Designing a nanobody against a GFA family protein

The target is a GFA family protein from Pseudomonadota, or possibly one domain of it. Its site combines several strands and neighbouring loops with a short helical stretch near the C-terminus.

Target sequence: MRYMGGCHCGNIEIEIDGELTAALSCNCSICSKKGALLWAVPHDRLKVRAVEEPARYLFNNHVIVHRFCAKCGMHPYGEDAAEQPGRSAYVNIRCLEEVDLASVPRVEFDGRSIL

Starting nanobody, 115 residues: EVQLVESGGGLVQAGESLRLSCAASGSIDEDAVIGWYRQPPGKQREGVAAILFYNFSFYAESVKGRFAISKANAKNTVYLQMNSLRPEDTAVYYCKVSQTNDSYWGQGTQVTVSS

A model of the two together, with the target as the first chain:
């Protein structure tokens, strides 16, 4: 199934092809602050279009790049920093169109303890 | 509803390998988050590795490149392959399964790495 989404101001548009069956609720320091519900997908399932390059933020071992819109501050996705086969993207499903968030099962991910 | 039993611990020399198993008494949901934690002597329990739905895995920095988490759904079993063991890996190791409404802990298995 194809999902569309992006930031609030239209700068960043995302398109994802896949099955959204559950979302990760991560308790790590950055995810708890932004309230993200994450959908982990193979990176080749994610297409990103932006007028201005999405801003980047890395913390804690610099293994995940958090991508956000510098104009409106929304965080549509993150991605593995290493550009290698098997690379993953982490889509914030709050930024997807026509998704009933209440209908998506949530599974706790203890990122604080592991990341 | 799900009971978890860890096995595979023991006493080994630094540089050796061990494989831990976590056997589940019932089916583990396809979208469950499965993690390994450890409690070193006199310290708080800490996260070691996690495997997510779509088989994405994460590792604590201290074990990255040495440990590998995997699952065998046909056997209801999760594994932790521990290579190049160090004395600081000495701990009781626990598996945890997180599902939509529930999480379950195993009782732990002792790993002791002598220098």
């Amino acid at each position: 199934m194809r999902y569309m989404g992006g930031c609030h101001c239209g700068n960043i548009e995302i398109e994802i092809d896949g099955e959204l069956t559950a979302a990760l609720s991560c308790n790590c320091s950055i995810c708890s602050k932004k309230g993200a519900l994450l959908w982990a997908v193979p990176h080749d399932r994610l297409k990103v279009r932006a007028v201005e390059e999405p801003a980047r933020y890395l913390f804690n071992n610099h293994v995940i790049v958090h991508r956000f819109c510098a104009k409106c501050g929304m965080h549509p996705y993150g991605e593995d920093a290493a550009e290698q086969p098997g690379r993953s993207a982490y889509v914030n499903i709050r930024c997807l169109e026509e998704v009933d968030l209440a209908s998506v099962p949530r599974v706790e991910f203890d990122g604080r303890s592991i990341l | 509803e799900v009971q978890l039993v860890e096995s595979g611990g023991g006493l080994v020399q630094a540089g050796e390998s061990l494989r831990l198993s976590c056997a589940a008494s019932g089916s583990i949901d396809e979208d469950a988050v499965i993690g390994w934690y450890r409690q070193p002597p006199g310290k708080q329990r800490e996260g070691v590795a996690a495997i997510l739905f779509y088989n994405f895995s994460f590792y604590a920095e201290s074990v990255k490149g040495r440990f590998a988490i995997s699952k065998a759904n046909a056997k209801n079993t999760v594994y932790l392959q521990m290579n190049s063991l160090r004395p600081e890996d000495t701990a009781v190791y626990y598996c945890k399964v997180s599902q939509t409404n529930d999480s379950y802990w195993g009782q732990g298995t002792q790993v002791t790495v002598s220098s």

Residues are numbered sequentially along each chain, without an antibody numbering scheme. All structures and binding effects here come from computation, not experiment. Each mutant is made from the reference, the best design so far, and compared with it. Substitutions are always in the nanobody, and the residues they contact are the target's.

The first mutant changes serine 57 to threonine in CDR2, where the serine has no steady target contact. Predicted binding is stronger, and this becomes the reference. Thr57 makes no steady contact either, so contacts do not explain the gain; its branched side chain may favor the local backbone shape.

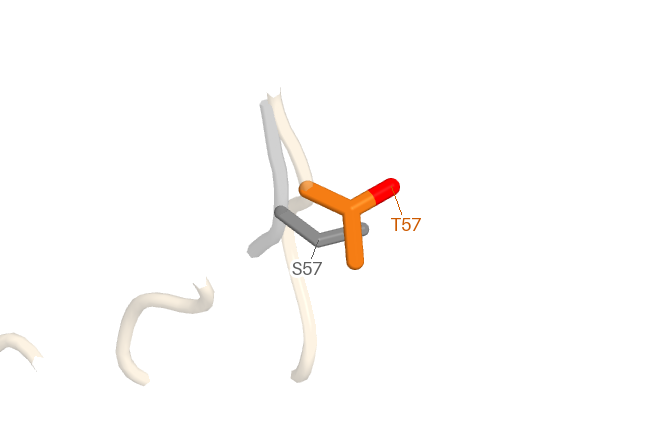
Serine 57 to threonine, with the old side chain gray and the new one orange; target residues, blue in close-ups, are too distant to be drawn here. The close-ups each come from a single predicted structure, whose polar contacts are dashed; the text counts only contacts that most of the models share.

Next come phenylalanine 58 to isoleucine and tyrosine 59 to phenylalanine, both in CDR2. Phe58 rests against the target's Tyr90, Phe109 and Leu115, while Tyr59 only grazes Ile114. The result is a predicted loss. The mutant cannot be placed reliably on the target, so its contacts are unknown. Isoleucine may fill this hydrophobic patch less well than a flat ring, though either substitution could be responsible.

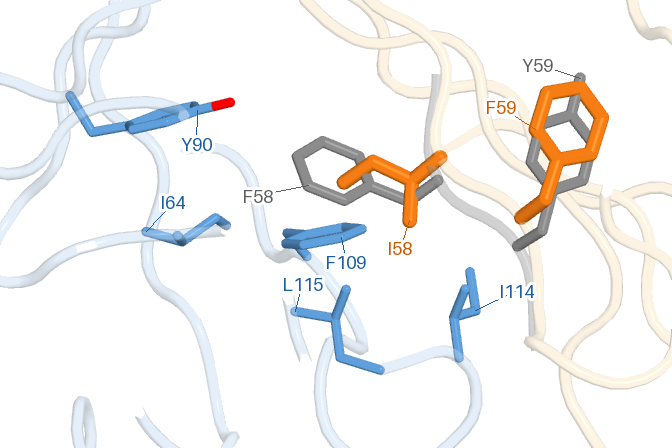
Phenylalanine 58 to isoleucine and tyrosine 59 to phenylalanine, with target Ile64, Tyr90, Phe109, Ile114 and Leu115.

Another mutant takes that same phenylalanine 58 to serine, along with serine 98 to glycine in CDR3, where Ser98 brushes the target's Val107 and Glu108. It is expected to be a far weaker binder, again without a trustworthy bound structure. Serine would leave the hydrophobic patch uncovered, and glycine may loosen CDR3.

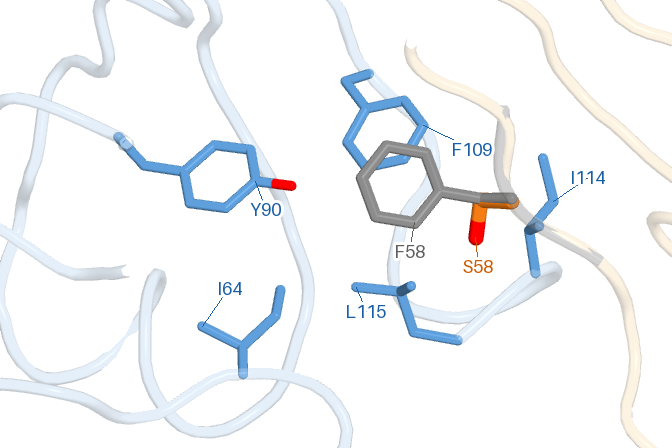
Phenylalanine 58 to serine, laid onto the earlier design's pose, with target Ile64, Tyr90, Phe109, Ile114 and Leu115.

In CDR1, valine 33 to proline replaces a side chain lying against the target's Val107. Predicted binding is far weaker, and no dependable binding geometry emerges. Proline lacks an amide hydrogen and restricts the backbone, so it probably distorts the end of this loop.

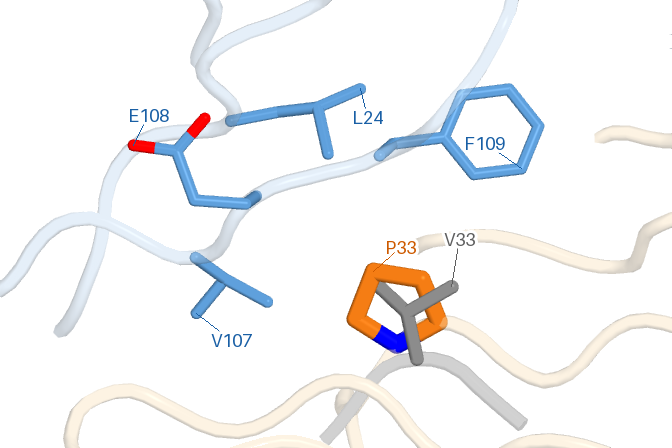
Valine 33 to proline, with target Leu24, Val107, Glu108 and Phe109.

Phenylalanine 56 to leucine is paired with tyrosine 59 to tryptophan. Phe56, in CDR2, covers the target's Ala40, Val41, Pro42 and Ser88; Tyr59 skims Ile114. Predicted binding is essentially unchanged, and the reference stays. Leu56 leans on Tyr90 instead, the nanobody's Tyr54 reaches Val41, and Trp59 remains peripheral. Position 56 apparently can do without a ring.

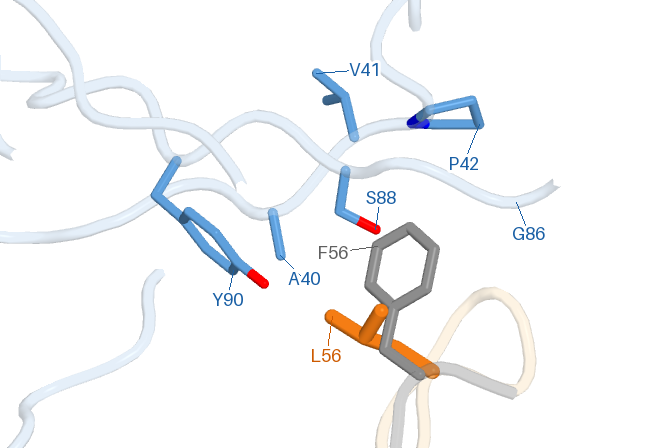
Phenylalanine 56 to leucine, with target Ala40, Val41, Pro42, Ser88 and Tyr90.

Phenylalanine 53 to histidine alters a CDR2 residue that sits against the target's Leu24. There is a large predicted gain, and the mutant becomes the reference. His53 has no steady contact, but the nanobody's Val33 now meets Phe109, and its Tyr54 lies against Arg45 and hydrogen bonds to it. The smaller, more polar ring may let its neighbours settle closer.

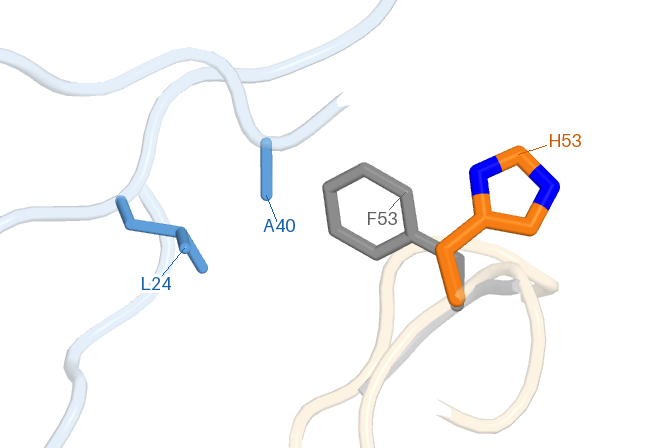
Phenylalanine 53 to histidine, with target Leu24 and Ala40.

Phenylalanine 56 to serine comes with glutamine 99 to aspartate in CDR3. Phe56 still lies over the target's Ala40, Val41, Pro42 and Ser88, and Gln99 is at the fringe of Arg106 and Val107. This mutant is expected to be a stronger binder, and both substitutions are kept. Ser56 hydrogen bonds to Tyr90. The nanobody's Phe58 gains Ile64 and Ile114, although its Tyr37 loses packing against Asp110. Asp99 hardly makes contact, yet its charge may suit Arg106, so the credit cannot be divided.

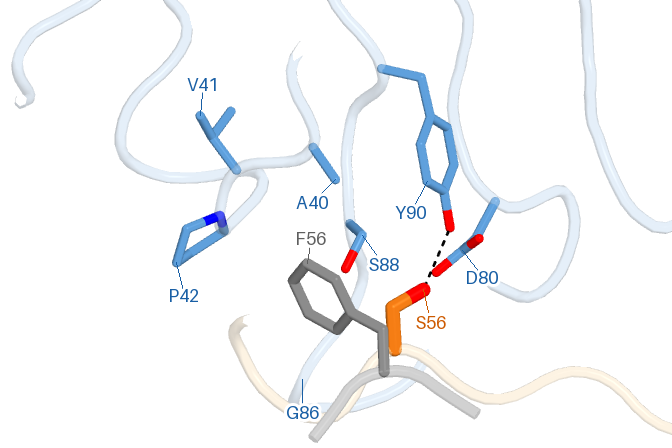
Phenylalanine 56 to serine, with target Ala40, Val41, Pro42, Asp80, Ser88 and Tyr90.

The following mutant combines aspartate 31 to leucine with serine 98 to valine. Asp31, in CDR1, hydrogen bonds to the target's Thr21 and rests on Ala22; Ser98 lightly touches Val107 and Glu108. Predicted binding falls sharply. Leu31 meets Thr21 without a hydrogen bond, Val98 presses against Glu108, and the nanobody's Phe58 loses Ile114. Both substitutions put hydrocarbon beside polar groups, a plausible cost.

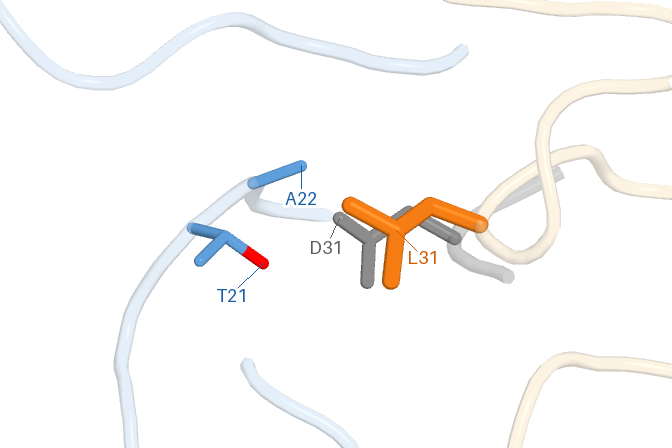
Aspartate 31 to leucine, with target Thr21 and Ala22.

Valine 33 to isoleucine adds one carbon to a residue now nestled against the target's Val107 and Phe109. The mutant is expected to be a weaker binder. Ile33 keeps both partners and adds Leu24, so more contact need not help. The space may already be full with valine.

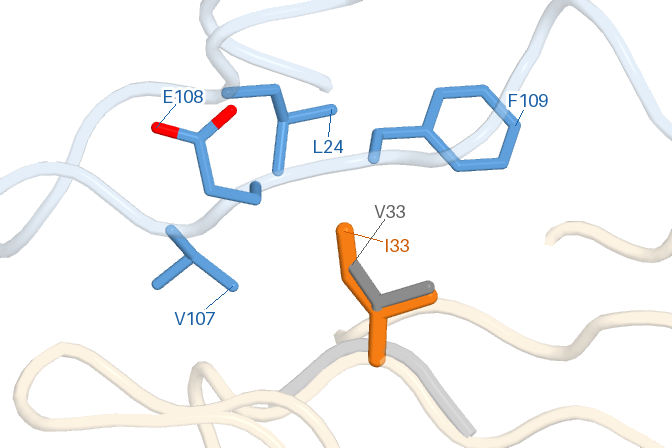
Valine 33 to isoleucine, with target Leu24, Val107, Glu108 and Phe109.

Aspartate 31 to tyrosine is joined by serine 103 to asparagine in CDR3. The old residues hydrogen bond to the target's Thr21 and Glu108, respectively. A large predicted loss follows. Neither new residue holds a steady contact, and the nanobody's Val33 gives up Val107 as its Ala32 and Thr100 move onto it. The new packing seems not to repay the missing hydrogen bonds.

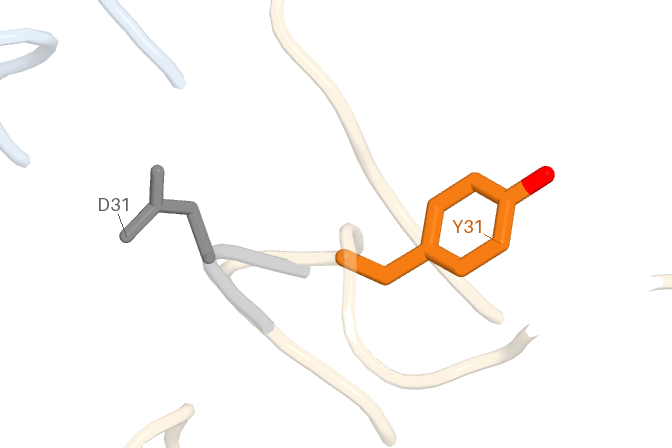
Aspartate 31 to tyrosine, with the old binder laid onto the new pose and no target residue near enough to draw.

Aspartate 31 to methionine, on its own, replaces the partner of the target's Thr21 and Ala22. Predicted binding is much weaker. Met31 keeps Ala22 but loses the Thr21 hydrogen bond. Farther off, the nanobody's Ser56 loses its bond to Tyr90, and its Phe58 parts from Ile114. This single substitution suggests that Asp31 helps position the whole interface.

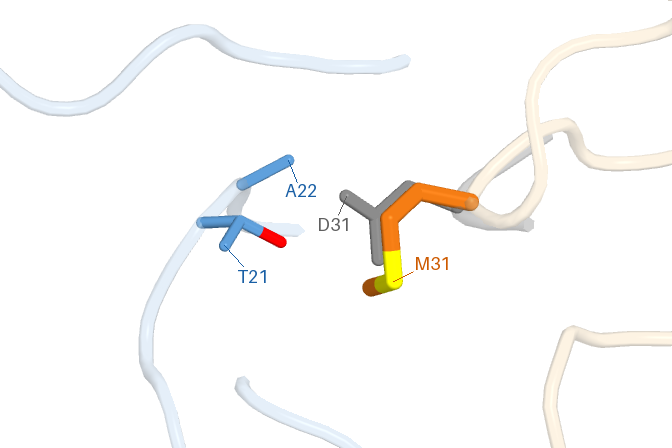
Aspartate 31 to methionine, with target Thr21 and Ala22.

Now aspartate 31 to histidine accompanies threonine 100 to valine. Asp31 engages the target's Thr21 and Ala22, and Thr100, in CDR3, lies against Pro105. The pair brings a predicted loss. All these contacts survive, including the hydrogen bond, leaving the result unexplained. The loss is milder than in the other position 31 mutants, perhaps because that bond remains.

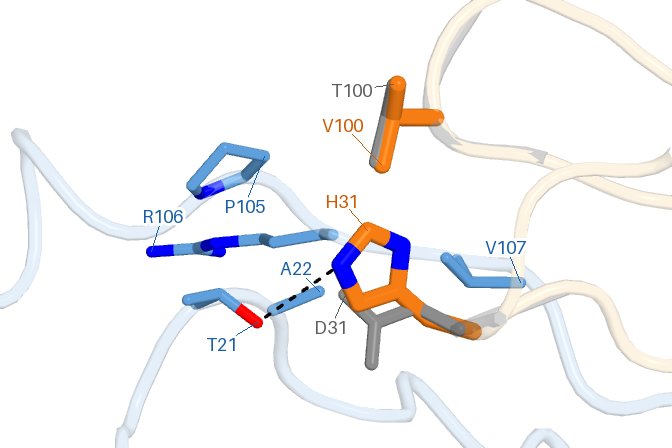
Aspartate 31 to histidine and threonine 100 to valine, with target Thr21, Ala22, Pro105, Arg106 and Val107.

Within CDR3, aspartate 99 to glutamate is combined with threonine 100 to isoleucine. Asp99 grazes the target's Arg106 and Val107, and Thr100 touches Pro105. Predicted binding is weaker, though the new residues have the same partners. Both mutants lacking the hydroxyl of Thr100 fare worse, hinting that it matters, but neither isolates it.

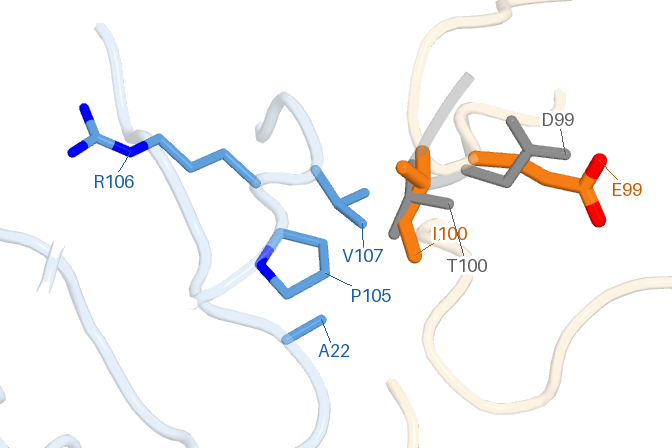
Threonine 100 to isoleucine and aspartate 99 to glutamate, with target Ala22, Pro105, Arg106 and Val107.

Isoleucine 34 to glycine in CDR1 comes with tyrosine 54 to threonine in CDR2. Ile34 has no steady target contact; Tyr54 lies across Val41, Pro42 and Arg45 and hydrogen bonds to the arginine. The outcome is a predicted gain, giving a new reference. Gly34 also stays clear of the target, while Thr54 fits against Ala40 and Val41 and hydrogen bonds to Ser88. The nanobody's His53 now bonds to the backbone of Ala40, and its Leu52 gains Leu24 and Tyr90 as Phe58 leaves Tyr90. A smaller residue 54 may let CDR2 sit closer, though Gly34 could also contribute.

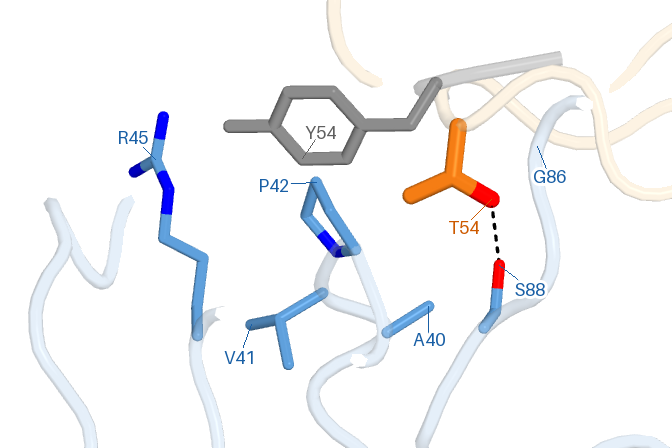
Tyrosine 54 to threonine, with target Ala40, Val41, Pro42, Arg45 and Ser88.

Asparagine 55 to isoleucine changes a CDR2 residue that skirts the target's Gln84, Pro85 and Gly86. This mutant is expected to be a weaker binder. Ile55 packs against Gly86, but a branched hydrophobic residue probably suits this turn and its polar surroundings less well than asparagine.

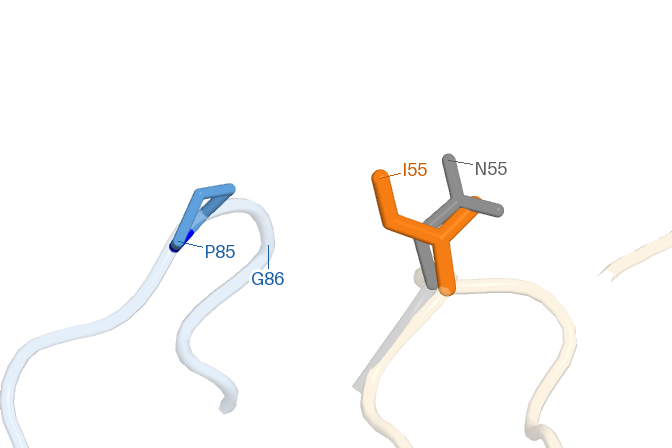
Asparagine 55 to isoleucine, with target Pro85 and Gly86.

Alanine 50 to threonine and threonine 57 to leucine both fall in CDR2. Ala50 scarcely reaches the target's Phe109 and Ile114, while Thr57 by now hydrogen bonds to Gln84 through both backbone and side chain. Predicted binding stays about level, and the reference is retained. Thr50 packs against Phe109 and Ile114, and the nanobody's Ser56 gains a bond to Ser88. However, Leu57 loses the Gln84 bonds and the nanobody's Val33 loses Phe109, so gains and losses may cancel.

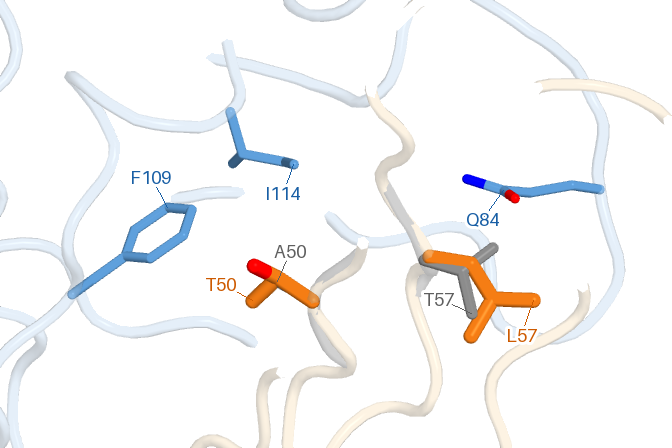
Alanine 50 to threonine and threonine 57 to leucine, with target Gln84, Phe109 and Ile114.

The best design therefore differs from the start by Gly34, His53, Thr54, Ser56, Thr57 and Asp99. It is expected to be a far stronger binder, and its interface is modelled with confidence.

Final nanobody: EVQLVESGGGLVQAGESLRLSCAASGSIDEDAVGGWYRQPPGKQREGVAAILHTNSTFYAESVKGRFAISKANAKNTVYLQMNSLRPEDTAVYYCKVSDTNDSYWGQGTQVTVSS

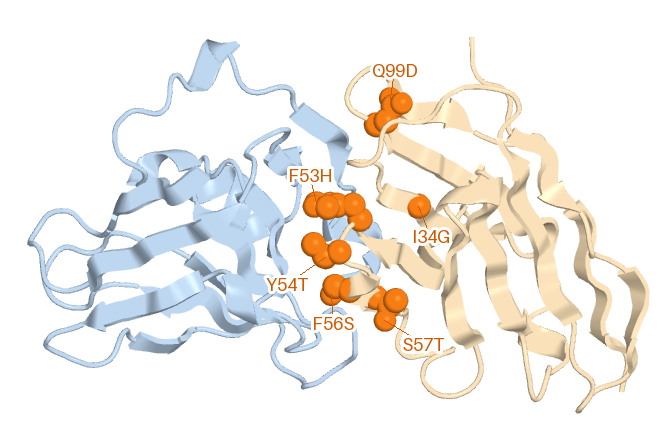
The final complex, with the target pale blue, the nanobody pale orange and the side chains that differ from the start as orange spheres.

For this target, the predictions favor a hydrophobic core around its Phe109, bordered by compact polar residues. The nanobody supplies that core with an aromatic Phe58 against Val63, Ile64, Phe109, Ile114 and Leu115, with Leu52 against Leu24, Tyr90 and Phe109, and with a modest Val33 against Val107 and Phe109. Along CDR2 they favor hydrogen bonding over bulky hydrophobic rings: the nanobody's His53 pairs with the target's Ala40 backbone, Thr54 with Ser88, Ser56 with Asp80, Tyr90 and the Gly86 backbone, and Thr57 with Gln84.

Around the rim, the favored design has Asp31 bonding to the target's Thr21, framework Tyr37 bonding to Asp110, and Thr100 resting on Pro105 and Val107. Its Lys96 forms a salt bridge with the target's Glu108, to which its Ser103 also hydrogen bonds. The predictions argue against hydrophobic replacements at nanobody position 31, proline or extra bulk at 33, and isoleucine at 55. Less certainly, since these substitutions come only in pairs, they argue against giving up the ring at 58 or the hydroxyl at 100.